The target is a bacterial nucleotidyl transferase of the AbiEii/AbiGii toxin family.

Target sequence: MLNQYLIEKMARDQKIAPLNIIREYLEIETLSQLSKTGLSADVIFYGGTALRLAYGSFRYSEDLDFLLVRKRKSNINDLEKAMMAVALENQGVSVEEVIEKRQTIFGLLHIKNPILKHAIRIKIEISKKKNGIKSENVLLFSPASNKEVIFPVATMASLHWLKAKAMRAREMPRDWFDYWYLCQKLRMEKEKKIKFPFAKQEFSRELKRWLPQDKWKIITNVIKFYANGKN

Starting nanobody, numbered sequentially along the chain: QVKLQESGGGLVQPGGSLRLSCASSVPVSSFFINGWYRQAPGKQRELVAGIFSRGSAGYADSVKGRFTISRDDAKNTVFLQMNSLTTEDTAVYYCNAQGRDDGRYGQYWGQGTQVTVSS

Structure prediction before any mutation:
Amino acid sequence: MLNQYLIEKMARDQKIAPLNIIREYLEIETLSQLSKTGLSADVIFYGGTALRLAYGSFRYSEDLDFLLVRKRKSNINDLEKAMMAVALENQGVSVEEVIEKRQTIFGLLHIKNPILKHAIRIKIEISKKKNGIKSENVLLFSPASNKEVIFPVATMASLHWLKAKAMRAREMPRDWFDYWYLCQKLRMEKEKKIKFPFAKQEFSRELKRWLPQDKWKIITNVIKFYANGKN
Amino acid sequence: QVKLQESGGGLVQPGGSLRLSCASSVPVSSFFINGWYRQAPGKQRELVAGIFSRGSAGYADSVKGRFTISRDDAKNTVFLQMNSLTTEDTAVYYCNAQGRDDGRYGQYWGQGTQVTVSS
């Protein structure tokens, strides 16, 4: 586990609340432990955290989302092994839950740290739903960790398709930020039928929770992208 | 009310063995994860071994190969077998259980048992 001095220094350097440094450090620790099990061959990493760690998105993210591509009896045991290893190596971390449900395999890490007023959680969710998502092995990066982790990650084209689907199913500002980011990276315009459903102040307030302070001005560009389909 | 009671601690010579027990006032099958922690003088409490209800177990590097955690649901007891003990294993040992009571996540702790390894 990072010591308090390093956490506070990184939070200042990255212009983000310390909880984001702690959580991202432990996300990398969890991905590192998963990569040492057979589960890494059975899943594809996706979602907002994958977009950040694999493809350089600016926003922090709180969940580890995976797609199951090969079902085995060992899948849940490998998740248990990885999560227990994180708890054994990191003071204040415990395994709150590991359970196999009909549509998902679910894990929950519970994290206490003296810097945090409240405990935080990392949700690990492995979707069993069939999909044709393409993946590639990506070296993951975070300023919170010096560990080298290679993991199968959904391609940016696949992430773009998945985010477009998520935006139709729910109204979450972070999905709209991610879709914007993917459109920029892929040099794509938004779909013309997409209509921005948020009040601008509420959208901005929610995104500021996840963005470094020096990236807050990007929110205006995101809003503008949805207003006219450019940039 | 969940109560956990450790027993089996004591004084032992280096190279010796001890078996710690953690008796539960409720069925151990109601717990999702059981663990043993230790706290040496001047150190923070650390997890040394954990076991899931499905039977998989994990160990800290400092005890791997020497310690074995197990559950006996019929006896409502969790065990820590400690072999090849060294003075570095001297600590208060606490059992821990994690589960949901009335749908709410909770952690439960015993009061601890002293293990002293000295010649």

All structures and outcomes here are computed predictions, with no laboratory measurement behind them.

## Candidate 1

With Phe52→Trp + Tyr105→Thr, the binder is predicted to grip the target far worse. In CDR2, Phe52 rests against target Glu80, Met84 and Val95, while Tyr105 in CDR3 lies against target Glu96. The variant cannot be placed reliably. Tryptophan may be too bulky for this spot between helix and strand, though neither substitution is tested alone.

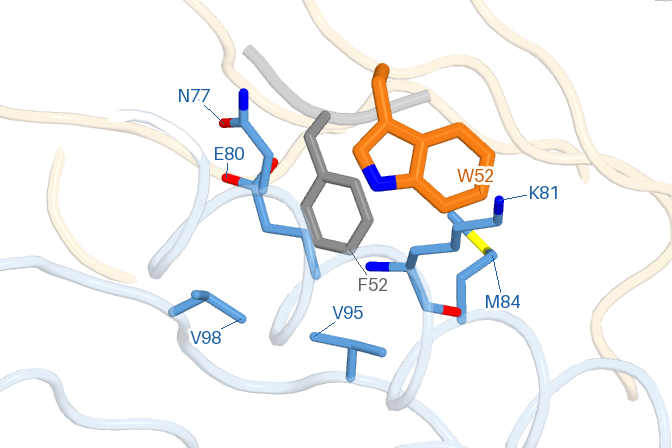
Phe52→Trp near target Glu80, Met84 and Val95, with the old side chain gray, the new one orange and target residues blue. These views use one predicted model apiece and draw its polar contacts as dashes; the discussion ignores those that don't recur across predictions.

## Candidate 2

The complex bearing Gly50→Pro + Gly58→Arg is predicted to be far looser than the starting one. Both CDR2 glycines graze target Met84, and Gly58 also grazes Leu88. No dependable binding position emerges. Proline could distort the binder's backbone, and arginine could crowd this hydrophobic helix face.

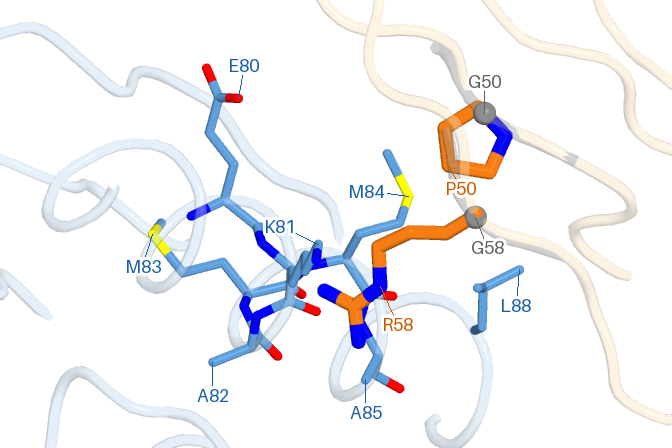
Gly50→Pro + Gly58→Arg laid onto the earlier pose, near target Met84 and Leu88.

## Candidate 3

The predicted affinity of the Ser53→Lys + Ser56→Thr variant is far higher, and it becomes the working design. CDR2 position 53 makes no steady contact either way. Thr56 keeps serine's hydrogen bond to target Glu80 and also nestles against Glu80 and Lys81, while binder Phe52 gains contact with target Val98. Threonine's extra methyl plausibly improves the fit, though Lys53 may contribute indirectly.

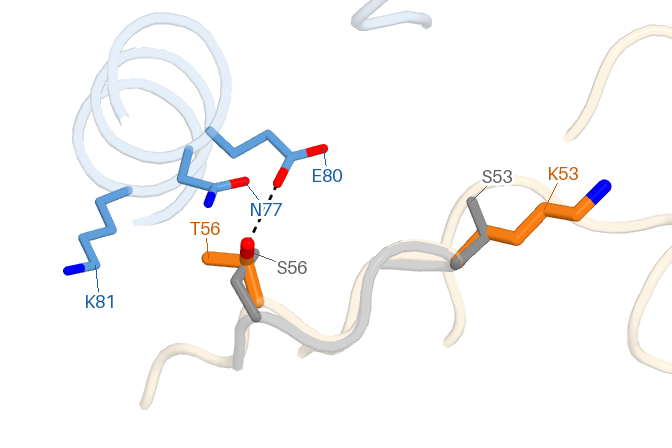
Ser53→Lys + Ser56→Thr with target Asn77, Glu80 and Lys81.

## Candidate 4

In the Arg54→Ser + Arg100→Ile variant, modelled recognition of the target is far poorer. Arg54 in CDR2 lies against target Ile76 and Glu80 and forms a salt bridge with the latter; serine offers just a hydrogen bond to Glu80. In CDR3, isoleucine forfeits Arg100's salt bridge to target Glu97. Losing positive charges opposite these glutamates probably outweighs a new hydrogen bond from binder Gln44 to target Gln91.

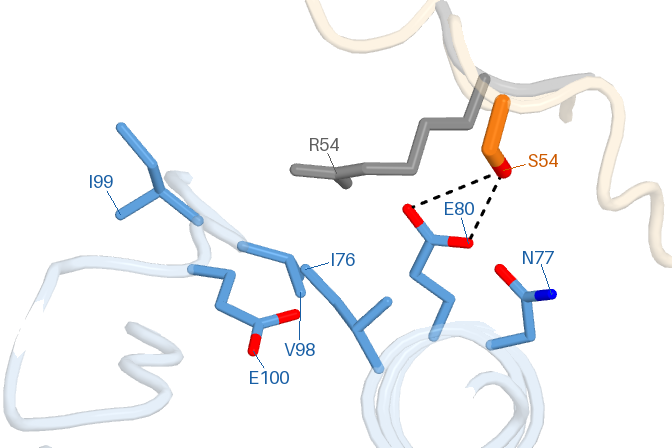
Arg54→Ser near target Ile76, Asn77 and Glu80.

## Candidate 5

Given Arg100→Lys + Gln107→Glu, binding is expected to improve, and both substitutions join the working design. Lysine preserves the salt bridge to target Glu97. Nearby in CDR3, Glu107 gives up glutamine's hydrogen bond to target Ser94 and brushes target Lys112. Attraction between those opposite charges might help, but so faint a contact does not clearly explain the gain.

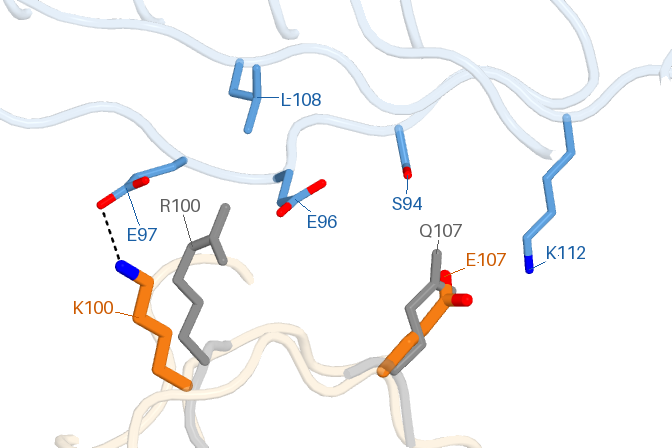
Arg100→Lys + Gln107→Glu with target Ser94, Glu97 and Lys112.

## Candidate 6

Predicted binding is impaired in the Arg54→Asn + Tyr59→Val variant. Asparagine hydrogen-bonds to target Asn77 and Glu80, but lacks arginine's salt bridge to Glu80 and its contact with Ile76. CDR2 position 59 only skims target Leu88 with either residue. A short, neutral side chain again seems a poor replacement for Arg54.

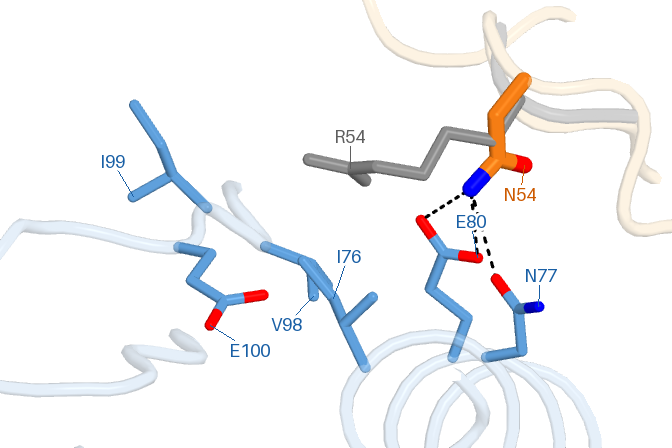
Arg54→Asn near target Ile76, Asn77 and Glu80.

## Candidate 7

With Phe52→Trp + Tyr105→Asp, the binder's predicted grip is far weaker. The variant has no reliable placement, so nothing visibly replaces Phe52's contacts with target Glu80, Met84 and Val95, or Tyr105's with Glu96. Tryptophan is the common factor with candidate 1, although aspartate could also be repelled by Glu96.

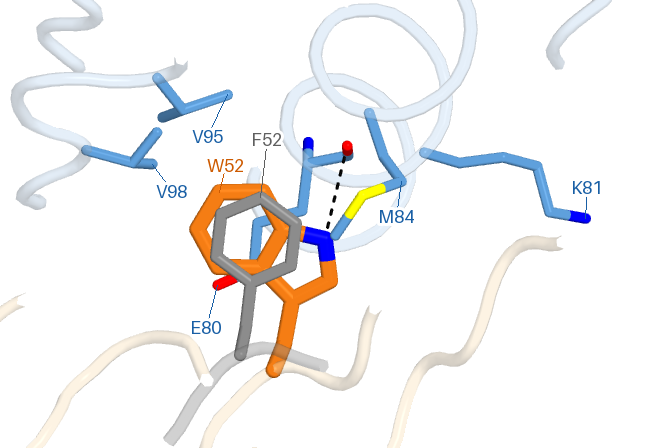
Phe52→Trp near target Glu80, Met84, Val95 and Val98.

## Candidate 8

The complex bearing Ile33→Leu + Ala57→Thr is predicted to be tighter, and this pair is carried forward. In CDR1, Ile33 contacts target Val95, whereas leucine reaches both Val95 and Met84. Binder Phe32 also settles against Val95, although binder Lys100 loses its salt bridge to Glu97. CDR2 position 57 has no steady contact before or after. Fuller coverage of the hydrophobic patch between helix and strand is the likeliest explanation.

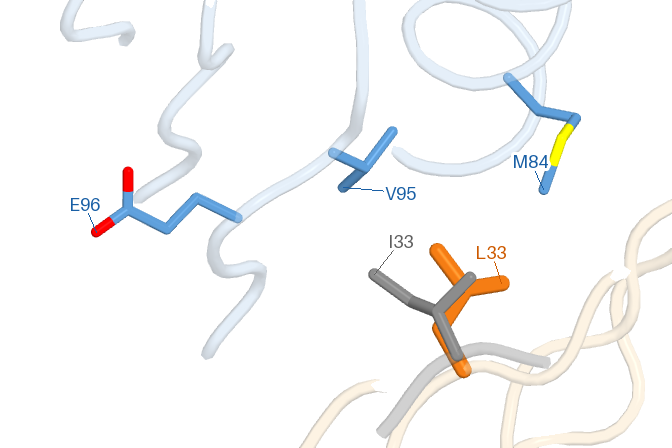
Ile33→Leu with target Met84, Val95 and Glu96.

## Candidate 9

The computed affinity of the Gly58→Gln + Tyr105→Gly variant is far lower than the working design's. Gln58 presses against target Met84, and Gly105 trades tyrosine's contact with Glu96 for a backbone hydrogen bond to target His110. The binder shifts: its Phe32 leaves target Val95 and Glu96 for Val98, and its Gln44 loses the hydrogen bond to Gln91. A long side chain at 58 may push it out of place, despite the new contacts.

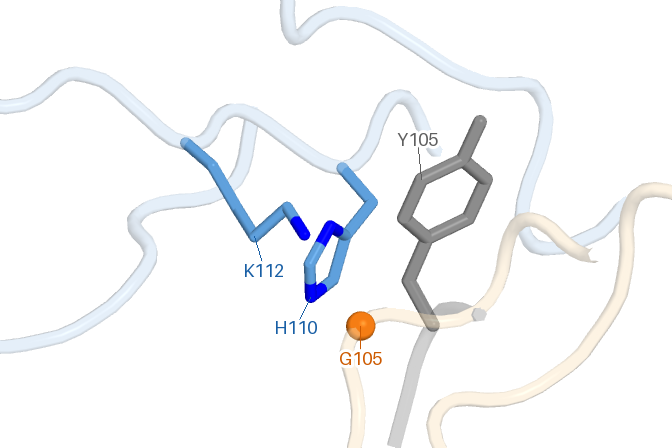
Tyr105→Gly near target His110 and Lys112, with the old binder laid onto the new pose.

## Candidate 10

In the Leu33→Asp + Tyr105→Ile variant, predicted recognition is far poorer, and the binder's position becomes uncertain. Aspartate would put a charge where leucine covers target Met84 and Val95, and burying it there is probably costly. The removal of tyrosine from beside target Glu96 cannot be judged separately.

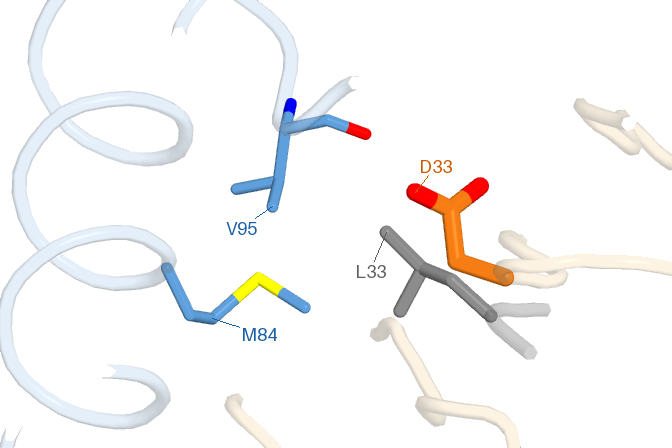
Leu33→Asp with target Met84 and Val95.

## Candidate 11

Given Arg54→Pro + Tyr105→His, binding is expected to be greatly diminished. Proline hardly reaches target Glu80, losing the salt bridge and the contact with Ile76, and it may also bend CDR2. His105 stays against target Glu96 and adds a hydrogen bond to its backbone, so the visible damage lies at position 54.

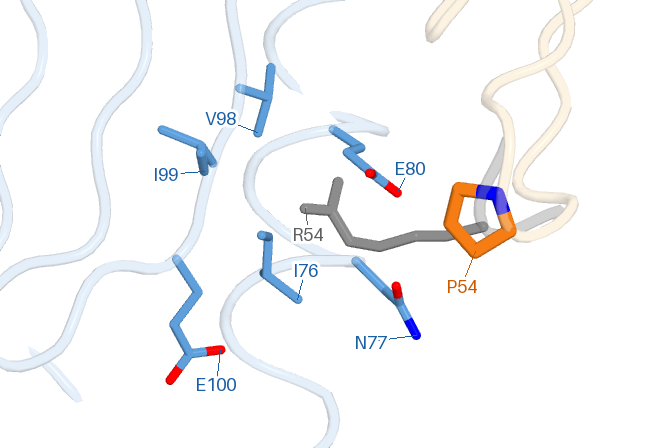
Arg54→Pro near target Ile76, Asn77 and Glu80.

## Candidate 12

Modelled binding is impaired in the Gly50→Ser + Ile51→Val variant. Ser50 sits more firmly against target Met84 than glycine does, while its CDR2 neighbor at 51 remains in marginal contact with that residue. Binder Lys100 regains the salt bridge to Glu97, and binder Gln44 loses its hydrogen bond to Gln91. These mixed changes leave the cause unclear, though a hydroxyl may sit poorly against methionine.

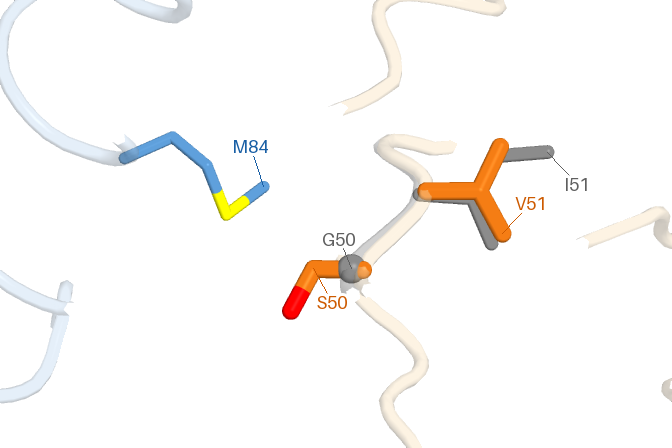
Gly50→Ser + Ile51→Val beside target Met84.

## Candidate 13

With Val28→Ile + Lys100→Arg, the binder is predicted to grip about as well as the working design, which stays in place. CDR1 position 28 makes no steady contact either way. Lys100 only brushes target Glu97 here, and arginine has no lasting partner. Binder Gln44's hydrogen bond to Gln91 disappears without evident cost. Either positive residue seems acceptable at 100, so lysine alone may not account for candidate 5.

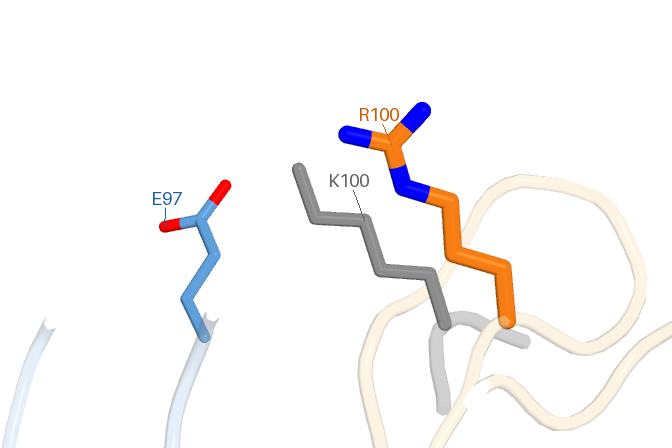
Lys100→Arg near target Glu97.

## Candidate 14

The complex bearing Leu33→Tyr + Tyr59→Phe is predicted to be looser. Tyr33 keeps leucine's contact with target Met84 but loses Val95, and binder Gln44 again loses its hydrogen bond to Gln91. Phe59, like tyrosine, merely grazes target Leu88. A large, flat ring probably fits the hydrophobic patch less well than leucine's branched chain.

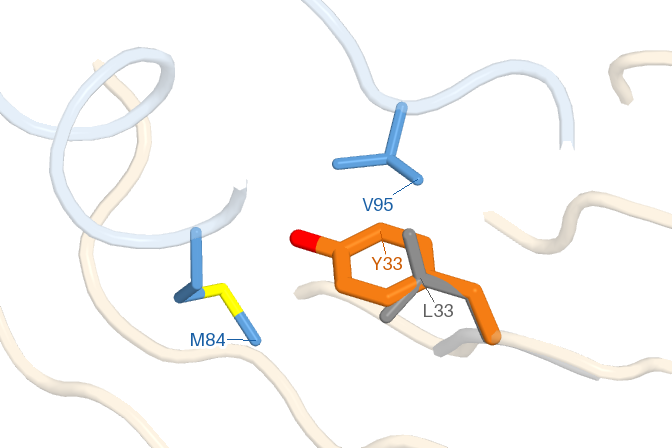
Leu33→Tyr with target Met84 and Val95.

## Candidate 15

The predicted affinity of the Gly99→Ala + Tyr105→Ala variant is higher, making it the working design. Neither CDR3 alanine contacts the target steadily, so tyrosine's contact with Glu96 is gone. Binder Lys100 now lies against target Glu97, while binder Phe32 loses Val95. The contacts do not readily explain the gain, though the alanines may favor a better loop shape. Tyr105 is dispensable here, which suggests that earlier losses involving it owe much to the accompanying substitutions.

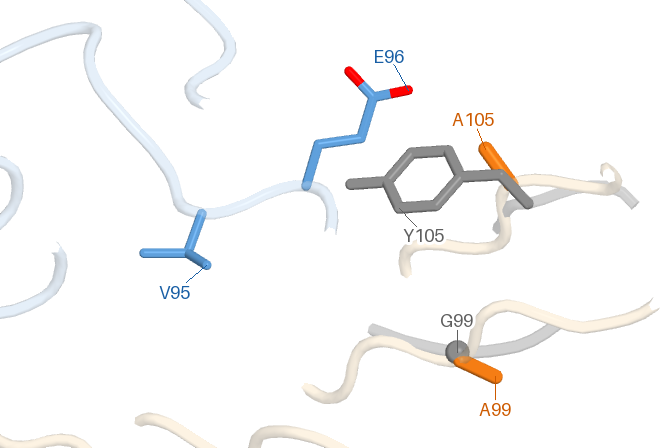
Gly99→Ala + Tyr105→Ala near target Val95 and Glu96.

## Candidate 16

In the Thr56→Lys + Lys100→Asp variant, predicted recognition is far poorer, with no trustworthy binding position. Thr56 hydrogen-bonds to target Asn77 and Glu80 and fits against Glu80 and Lys81; a lysine there could crowd the site and repel Lys81. Lys100 forms a salt bridge with target Glu96 and lies against Glu97, both of which would likely repel aspartate. Either substitution could be responsible.

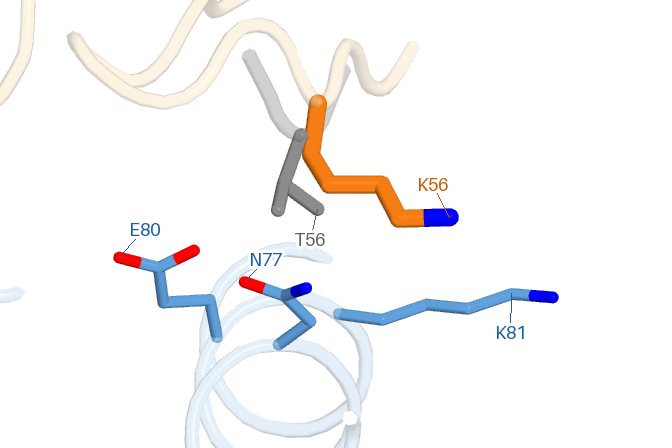
Thr56→Lys with target Asn77, Glu80 and Lys81.

## What the predictions favor

The best design is candidate 15, predicted to bind far better than the start, with a confidently modelled interface. It carries Ile33→Leu + Ser53→Lys + Ser56→Thr + Ala57→Thr + Gly99→Ala + Arg100→Lys + Tyr105→Ala + Gln107→Glu.

Final sequence: QVKLQESGGGLVQPGGSLRLSCASSVPVSSFFLNGWYRQAPGKQRELVAGIFKRGTTGYADSVKGRFTISRDDAKNTVFLQMNSLTTEDTAVYYCNAQAKDDGRAGEYWGQGTQVTVSS

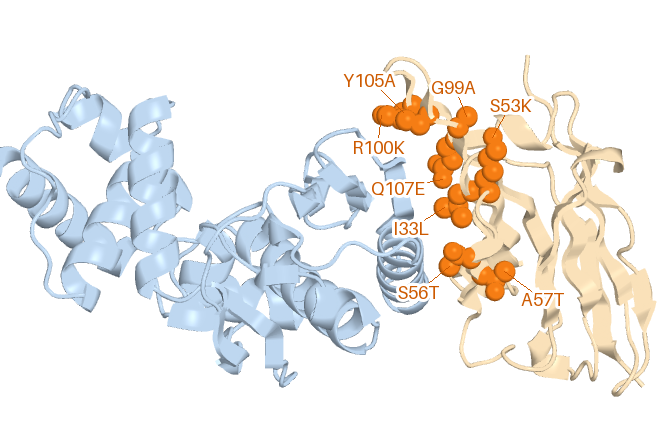
The whole final complex, with the target pale blue, the binder pale orange and side chains that differ from the start as orange spheres.

Substitutions come in pairs throughout, so preferences at single positions are inferences. The predictions favor a hydrophobic center, with binder Leu33 and Phe52 covering target Met84 and Val95. Along the target helix, they favor a long, positive Arg54 against Ile76 and Glu80, and a small, polar Thr56 bonding to Asn77 and Glu80. Along the target strand, binder Phe32 and a positive residue at 100 meet Glu96 and Glu97, while binder Gln98 hydrogen-bonds to the backbone of Val95. From the framework, Leu47 covers target Ala87 and Leu88, and Gln44 meets Gln91.

The predictions also favor keeping the binder's glycines at 50 and 58, and they accept alanines at 99 and 105. They argue against a charge or a large ring at 33, tryptophan at 52, a short neutral residue at 54, lysine at 56, and the loss or reversal of the positive charge at 100.